The binder covers a mostly helical surface of a DUF1311 domain-containing protein from Geobacteraceae, where acidic and basic side chains lie among small hydrophobic patches.

Target sequence: MRGLTITVCLLTILLTATSSHSALKITETDRIDDAYSACLDKSKGVTANMNNCSGDAISKMDKRMNQVYKALMEKLPKPKQELLKNTQRKWLAWRTTEQDLSYALDPNEGGTLQSVSAGGFAYEMLKRRVQELERYLNELEL

Starting nanobody (VHH): QVQLVESGGGLVQAEGSLRLSCLVSGDIDDIYILGWYRQAPGKQREFVARIDDDDETEYADSVRGRFTISKDNSKKTLYLQMGSLQPEDTAVYYCRLDRSISYWGQGTQVTVSS

In silico complex, binder last:
Amino acid sequence: MRGLTITVCLLTILLTATSSHSALKITETDRIDDAYSACLDKSKGVTANMNNCSGDAISKMDKRMNQVYKALMEKLPKPKQELLKNTQRKWLAWRTTEQDLSYALDPNEGGTLQSVSAGGFAYEMLKRRVQELERYLNELEL
Amino acid sequence: QVQLVESGGGLVQAEGSLRLSCLVSGDIDDIYILGWYRQAPGKQREFVARIDDDDETEYADSVRGRFTISKDNSKKTLYLQMGSLQPEDTAVYYCRLDRSISYWGQGTQVTVSS
């Protein structure tokens, strides 16, 4: 019942103050994502430009993950630090094998669209994990 | 930035042994996976072995019992000890680092003659 009450309270707050809270929670990840989208728009579908967009966005998101992870580690007591380390290892193991599966299932060897799809897929997996970690950090700072 | 440089490939007779090395330069976070992949001519690249920051290992079934992955943290070097080599082990072997993103080496050729 506490989880449902929290969800209902968040929904009620979301209905009255949600846009303010959502806007106040705009993060560096949202800025990186916006810049990536703008880069892709400027690329005009040229594969080399799209790959450069993905490479840059992935690099920035990697730095963001490291920042958020270290900030979490600094705020967490030691038992919870171990929980975070373990889940991050499991995420990394999952991400690694998911990339292997995605590669094995790609029927288009040698096509220029293969690298574009791989870059987009890699970015999305990384962004989602960073957003999860950012949400944890925001909860600790509240 | 991270760079991976493989070495130790070459020509070897069937049933022979080789040891591959991969020097990792740059920053490696607390949480990572290092691994070996291989690609034979006309085939897709495939997983061979991996080791994580906690020293847990995983092997492809085709190499289990014949290959051993290890690392030396002080030298920032990943190893693959390959024994009982067969002609089907002929491939370009790639070093891989996984952290928030993945990094690949340029590869080293292993050729096993019958």
């Amino acid at each position: 019942m506490r989880g449902l009450t929290i969800t209902v309270c968040l929904l009620t707050i979301l209905l009255t103050a949600t846009s303010s809270h959502s806007a106040l929670k705009i993060t560096e990840t949202d800025r990186i994502d916006d810049a990536y989208s703008a880069c892709l728009d400027k690329s005009k579908g040229v594969t080399a430009n799209m790959n450069n967009c993905s490479g840059d966005a992935i690099s920035k998101m990697d730095k963001r993950m490291n920042q958020v992870y270290k900030a979490l580690m600094e705020k967490l007591p030691k038992p919870k630090q171990e929980l975070l380390k373990n889940t991050q290892r499991k995420w990394l193991a999952w991400r690694t094998t998911e990339q292997d599966l995605s590669y094995a299932l790609d029927p288009n060897e040698g096509g220029t669209l293969q690298s574009v799809s791989a870059g987009g897929f890699a970015y999305e997996m990384l962004k989602r994990r960073v957003q999860e970690l950012e949400r944890y950090l925001n909860e600790l700072e509240l | 930035q991270v760079q991976l440089v493989e070495s130790g490939g070459g020509l070897v007779q069937a049933e022979g042994s080789l040891r591959l090395s991969c020097l990792v330069s740059g920053d490696i976070d607390d949480i990572y996976i290092l691994g070996w992949y291989r690609q034979a001519p006309g085939k897709q690249r495939e997983f061979v072995a991996r080791i994580d920051d906690d020293d847990e290992t995983e092997y492809a079934d085709s190499v289990r019992g014949r290959f051993t992955i290890s690392k030396d943290n002080s030298k920032k070097t990943l190893y693959l000890q390959m024994g009982s080599l067969q002609p089907e082990d002929t491939a370009v072997y790639y070093c891989r680092l996984d952290r928030s993103i993945s990094y690949w080496g340029q590869g080293t050729q292993v050729t096993v003659s019958s």

Both chains are numbered sequentially, without an antibody numbering scheme. Every structure here is computed, and every effect on binding is a model's judgment of the interface rather than a measurement. Each round is compared with the parent sequence, the best design up to that point.

Round 1 makes the substitution D52N in CDR2, and predicted affinity is higher. The binder's aspartate only grazes target R89, as does the asparagine that replaces it. A negative charge is removed with little change in shape, but the contacts do not explain the gain. N52 joins the parent sequence.

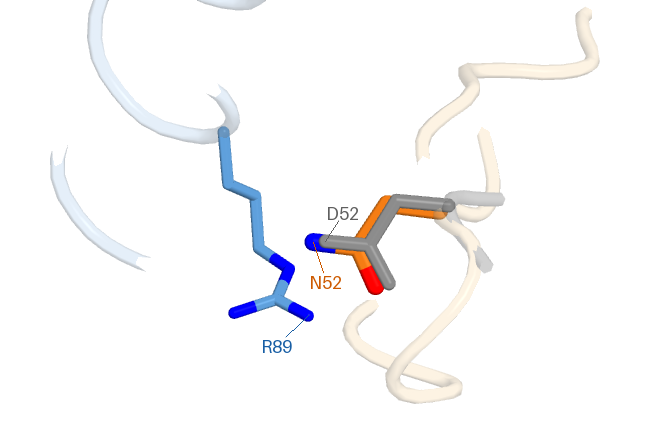
D52N near target R89, with the old side chain in gray, the new one in orange and target residues in blue. Throughout, dashed lines are the polar contacts of just the one model drawn; a bond that most other predictions lack is treated as absent in the text.

Round 2 tests D53G, which is disfavored by the calculation. Binder D53 forms a salt bridge with target R89, whereas glycine makes no lasting contact, and neighboring binder D54 also loses its packing against that arginine. The missing charge pair is the likely cost, and D53 stays.

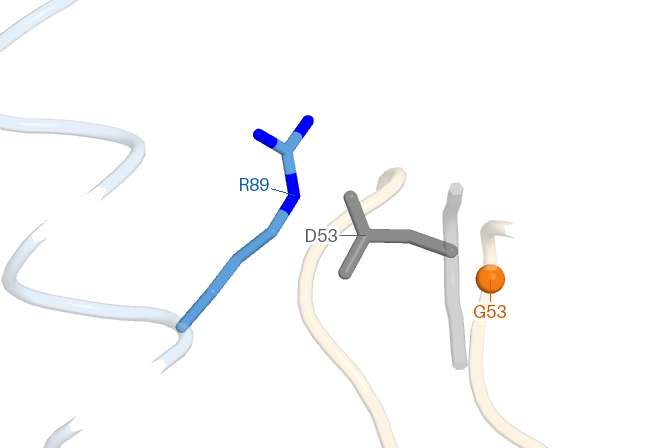
D53G beside target R89.

With D53T in round 3, predicted affinity is much lower. Threonine cannot replace the salt bridge to target R89 either, and binder I31 loses contact with target Y69 and K85. That wider loosening may be why threonine fares worse than glycine.

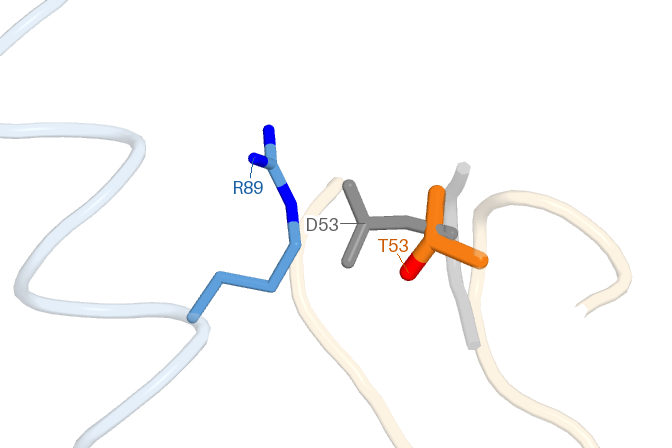
D53T beside target R89.

Round 4 introduces R99F+I101L in CDR3, and the predicted effect is negative. Phenylalanine keeps the backbone hydrogen bond to target R95 but gives up the arginine's salt bridge to target D62. Leucine packs against target I58 and D62 just as isoleucine does. The lost bridge is the more plausible cause, though neither substitution is tested alone.

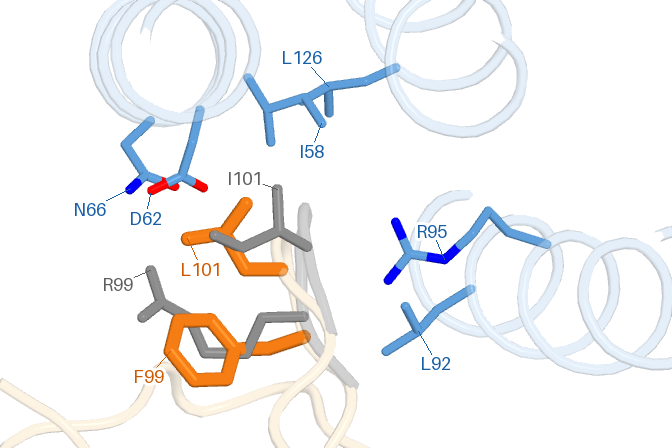
R99F+I101L among target I58, D62, L92 and R95.

In round 5, D29R+S100G is predicted to boost binding. In CDR1, an aspartate that merely brushes target N66 becomes an arginine that packs against it and forms a salt bridge with the acidic target D62. In CDR3, glycine gives up the serine's hydrogen bond and packing with D62 but keeps the backbone bond to target R95. The new charge pair may outweigh that loss, although the credit cannot be divided. Both substitutions are carried forward.

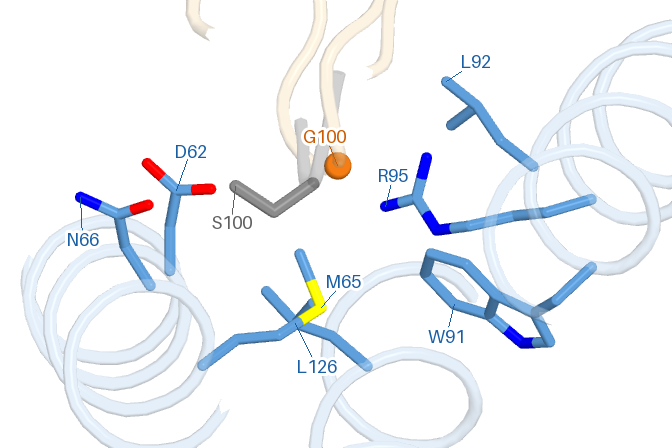
S100G near target D62, R95 and L126.

The round 6 variant, D30G+I31F in CDR1, is less likely to bind, by the model. Binder position 30 has no stable contact in either form. Phenylalanine extends the isoleucine's packing on target Q88 and R89 to Y69 and K85, but binder R29 and R99 both lose their salt bridges to target D62. A bulkier ring or a more flexible backbone may shift the loop, gaining surface at the expense of charge pairing.

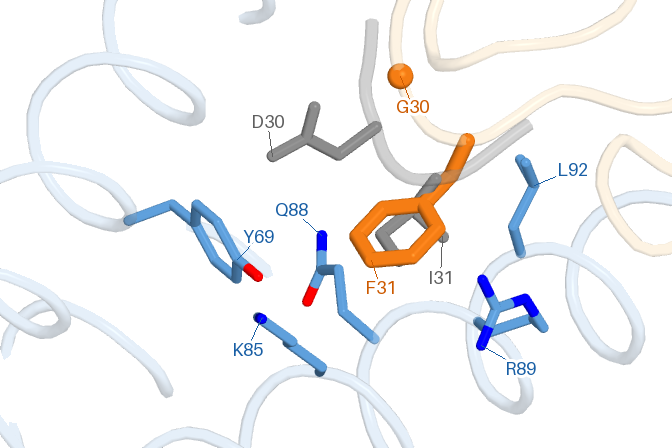
D30G+I31F with target Y69, K85, Q88 and R89.

Round 7 brings R29D+G100A, which is strongly disfavored by the calculation. Aspartate hydrogen bonds to target N66, but it puts a negative charge near target D62 where there was a salt bridge. Alanine adds packing on target D62 and L126, while binder R96 and D98 lose hydrogen bonds to target Q99 and T96, respectively. Repulsion probably contributes, and the added methyl group may also nudge CDR3.

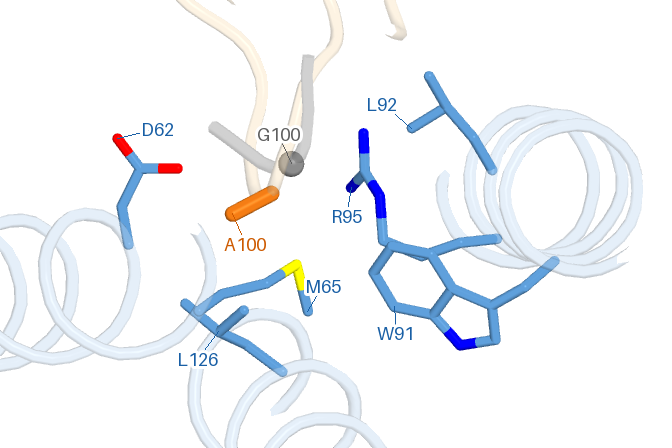
G100A near target D62, R95 and L126.

For I31H+I101M in round 8, predicted affinity is about the same. Histidine trades packing on target R89 for contacts with target Y69 and K85, including a hydrogen bond to the tyrosine. Methionine keeps target I58 and D62, reaches S59 and adds a backbone hydrogen bond to D62. These additions bring no net benefit, so the parent sequence stands.

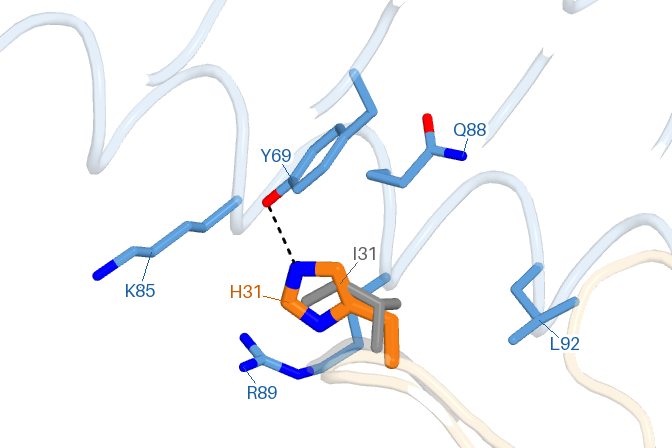
I31H with target Y69, K85, Q88 and R89.

Round 9 tries I101V, and the predicted effect is neutral. Valine is one carbon smaller than isoleucine yet still packs against target I58 and D62, suggesting some latitude in the size of this hydrophobic side chain. The binder keeps I101.

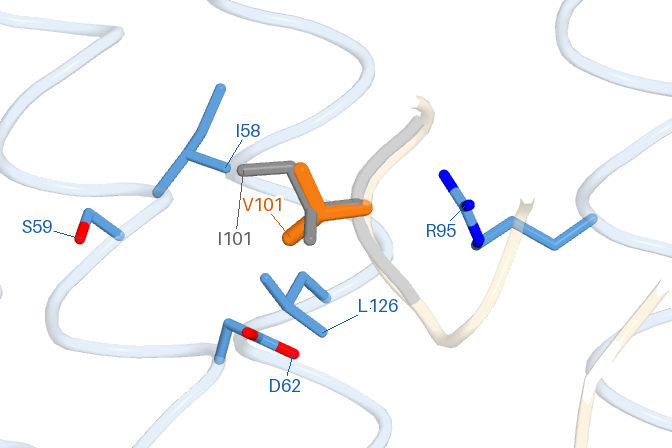
I101V beside target I58, S59 and D62.

In round 10, R96D in CDR3 is predicted to diminish binding. The binder's arginine hydrogen bonds to target Q99 and forms a salt bridge with target D100, and aspartate does neither. Binder Y37 also lets go of target D100, and binder R99 loses its bridge to target D62. A short acidic side chain seems poorly suited to facing another acid, and the disruption spreads beyond it.

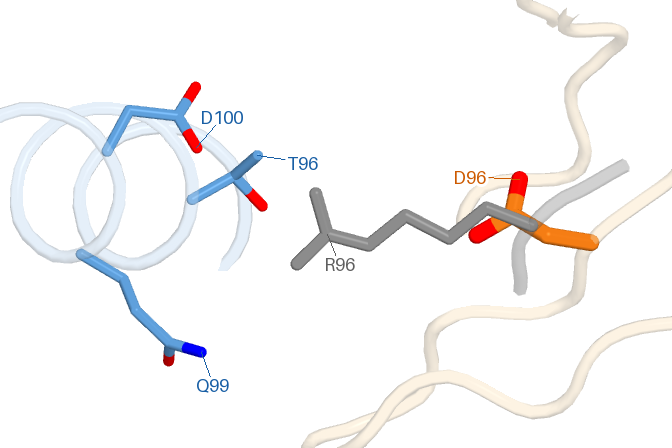
R96D with target T96, Q99 and D100.

Round 11 combines D54I+S102T, and the design is more likely to bind, by the model. In CDR2, isoleucine packs against target R89 as the aspartate did, perhaps better matching the arginine's hydrocarbon stem. In CDR3, threonine only skims target R95 and Q99, much as serine skimmed Q99. Nearby, binder D98 gains packing on target L92 and binder I101 gains a backbone hydrogen bond to target D62, so the loop may sit more snugly. The pair enters the parent sequence, with neither substitution credited separately.

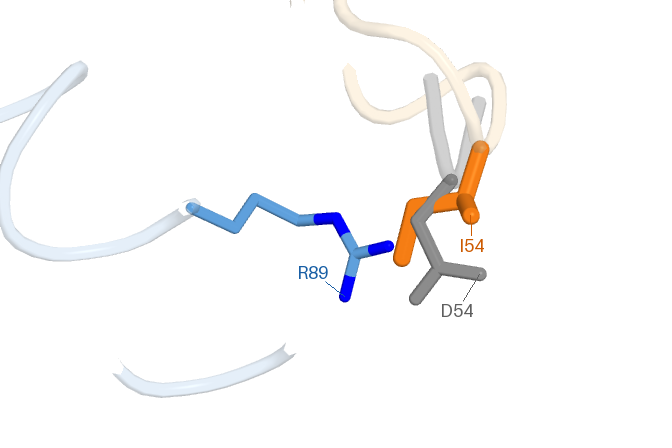
D54I beside target R89.

Y32W in round 12 leaves predicted affinity essentially unchanged. Both aromatic rings make only glancing contact with target L92, so the larger one apparently finds nothing more to grip. Y32 is retained in CDR1.

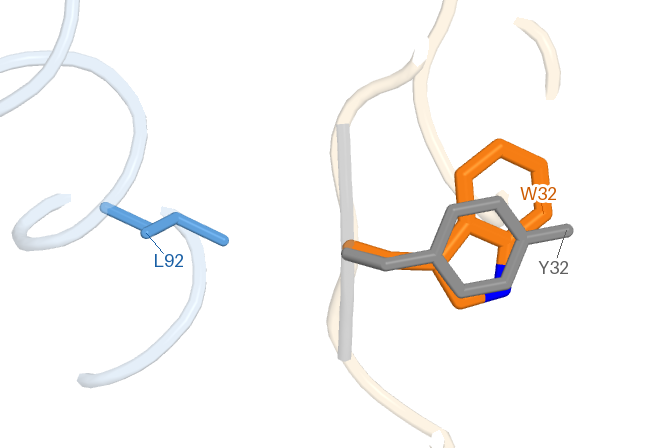
Y32W near target L92.

Round 13 tests I33P, and the predicted effect is strongly negative. Binder I33 packs against a hydrophobic patch formed by target L92 and A93. With proline, the nanobody adopts another pose, in which this position just grazes target D62. Proline restricts the backbone and lacks an amide hydrogen, so it may distort the end of CDR1 as well as removing the packing.

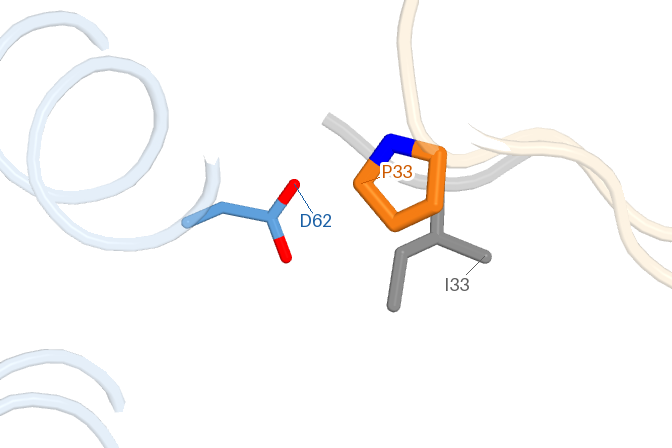
I33P near target D62, with the old binder laid onto the new pose.

With D53Y+R99Q in round 14, predicted affinity is lower. Tyrosine packs against target R89 but cannot pair with its charge, a role that binder E56 takes up. The binder's new glutamine loses the salt bridge to target D62 and only brushes D62, M65 and L92, while binder I101 slips off target I58. The substitute bridge apparently does not cover these losses.

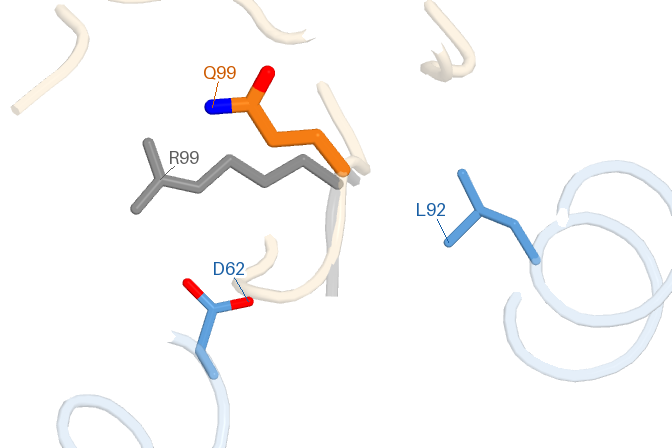
R99Q near target D62 and L92.

Round 15 makes D53Y+I101H, which is disfavored by the calculation. Histidine preserves the isoleucine's packing on target I58, S59 and D62 and its backbone hydrogen bond. Tyrosine again replaces the salt bridge to target R89 with packing, and binder E56 again steps in. Together with the glycine and threonine results, this points to the loss of binder D53, although the more polar histidine could contribute.

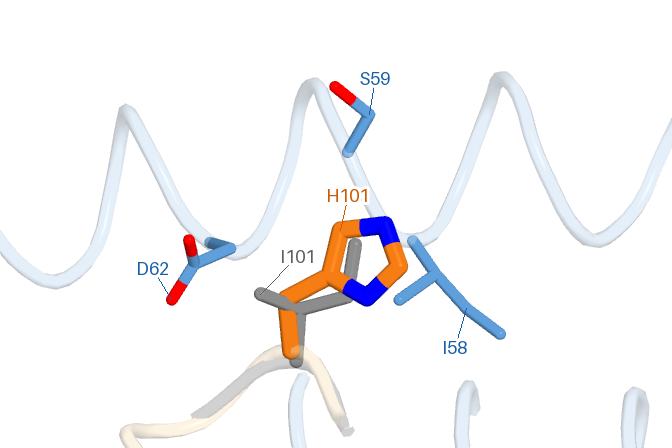
I101H beside target I58, S59 and D62.

In round 16, Y32H+G100R is predicted to diminish binding greatly. The parent's light contact with target L92 and backbone bond to target R95 give way to a different pose. There, histidine grazes target L40, D41 and G45, while arginine forms salt bridges with target D33 and E124 but lies near the like-charged K127. One reading is that arginine cannot fit where glycine sat, though the histidine may also play a part.

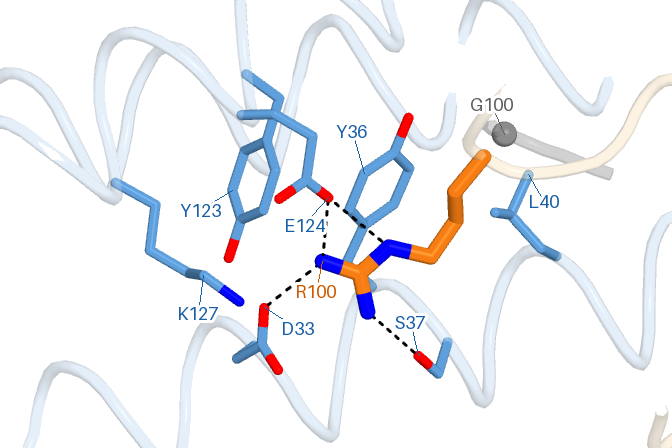
G100R among target D33, Y36, L40, E124 and K127, with the old binder laid onto the new pose.

Round 17 introduces R29T+T102W, and the predicted effect is negative. Threonine at binder position 29 loses the salt bridge to target D62 and scarcely reaches N66. Tryptophan turns light contact with target R95 and Q99 into real packing, but binder R96 loses its bridge to target D100 and binder I101 its backbone bond to target D62. The extra bulk may displace CDR3, compounding the loss of the arginine.

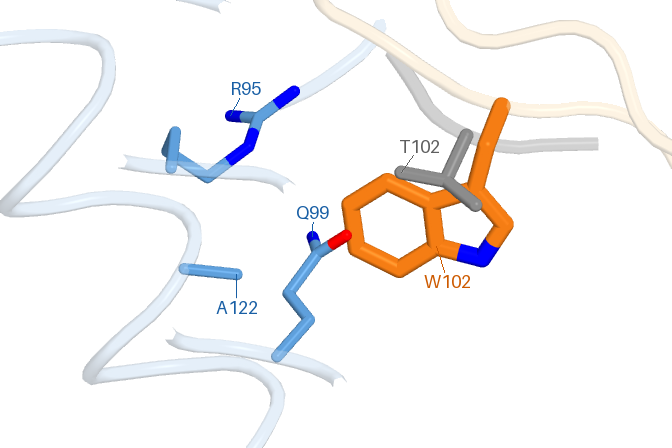
T102W with target R95, Q99 and A122.

The round 18 variant, Y32N+E56Y, is far less likely to bind, by the model. In the parent sequence, binder Y32 only brushes target L92, and E56 in CDR2 has no persistent contact. The variant cannot be placed on the target with confidence, so contacts offer no explanation. The aromatic ring at position 32 might support the loop's shape, but this remains conjecture.

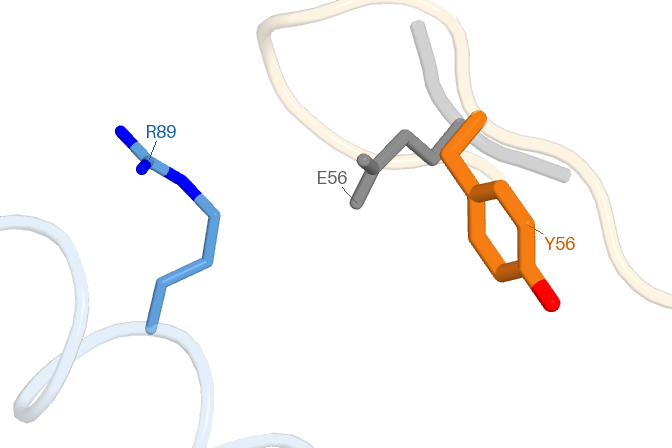
E56Y near target R89, with the variant laid onto the earlier design's pose.

The best design overall comes from round 11 and carries D29R+D52N+D54I+S100G+S102T. Its predicted affinity is much higher than that of the starting nanobody, and its interface is modelled with confidence.

Final sequence: QVQLVESGGGLVQAEGSLRLSCLVSGDIRDIYILGWYRQAPGKQREFVARINDIDETEYADSVRGRFTISKDNSKKTLYLQMGSLQPEDTAVYYCRLDRGITYWGQGTQVTVSS

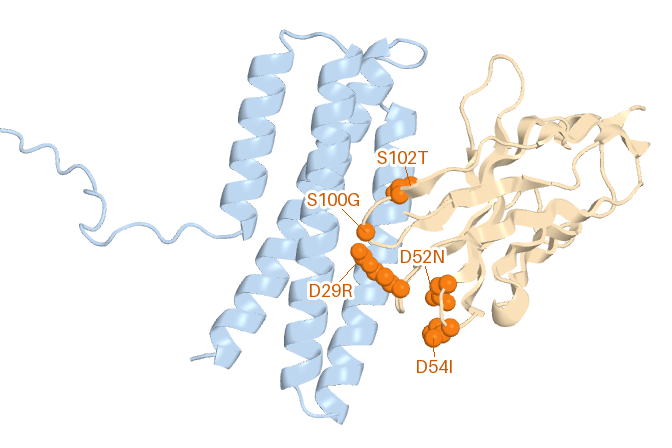
The whole final complex, with the target in pale blue, the binder in pale orange and side chains that differ from the start as orange spheres.

For this target, the predictions favor well-placed complementary charges. Binder R29 and R99 meet target D62. Binder R96 and R50 meet target D100, supported by a hydrogen bond from binder Y37. On the basic side, binder D53 pairs with target R89 and binder D98 with target R95. The evidence is most direct for D53 and R96, which are replaced singly, while R50, Y37 and D98 are never varied.

Around these pairs, the calculations favor moderately sized hydrophobic side chains: binder I33 on target L92 and A93, I31 and I54 along target R89, and I101 on target I58, where valine also serves. The best design has a neutral asparagine at binder position 52, an aromatic ring at 32, glycine at 100 and a compact threonine at 102, though most of these choices are tested only alongside other substitutions. The predictions argue against acids facing target D62 or D100, proline at binder position 33, a large side chain at binder position 100, and added bulk that comes at the price of a salt bridge.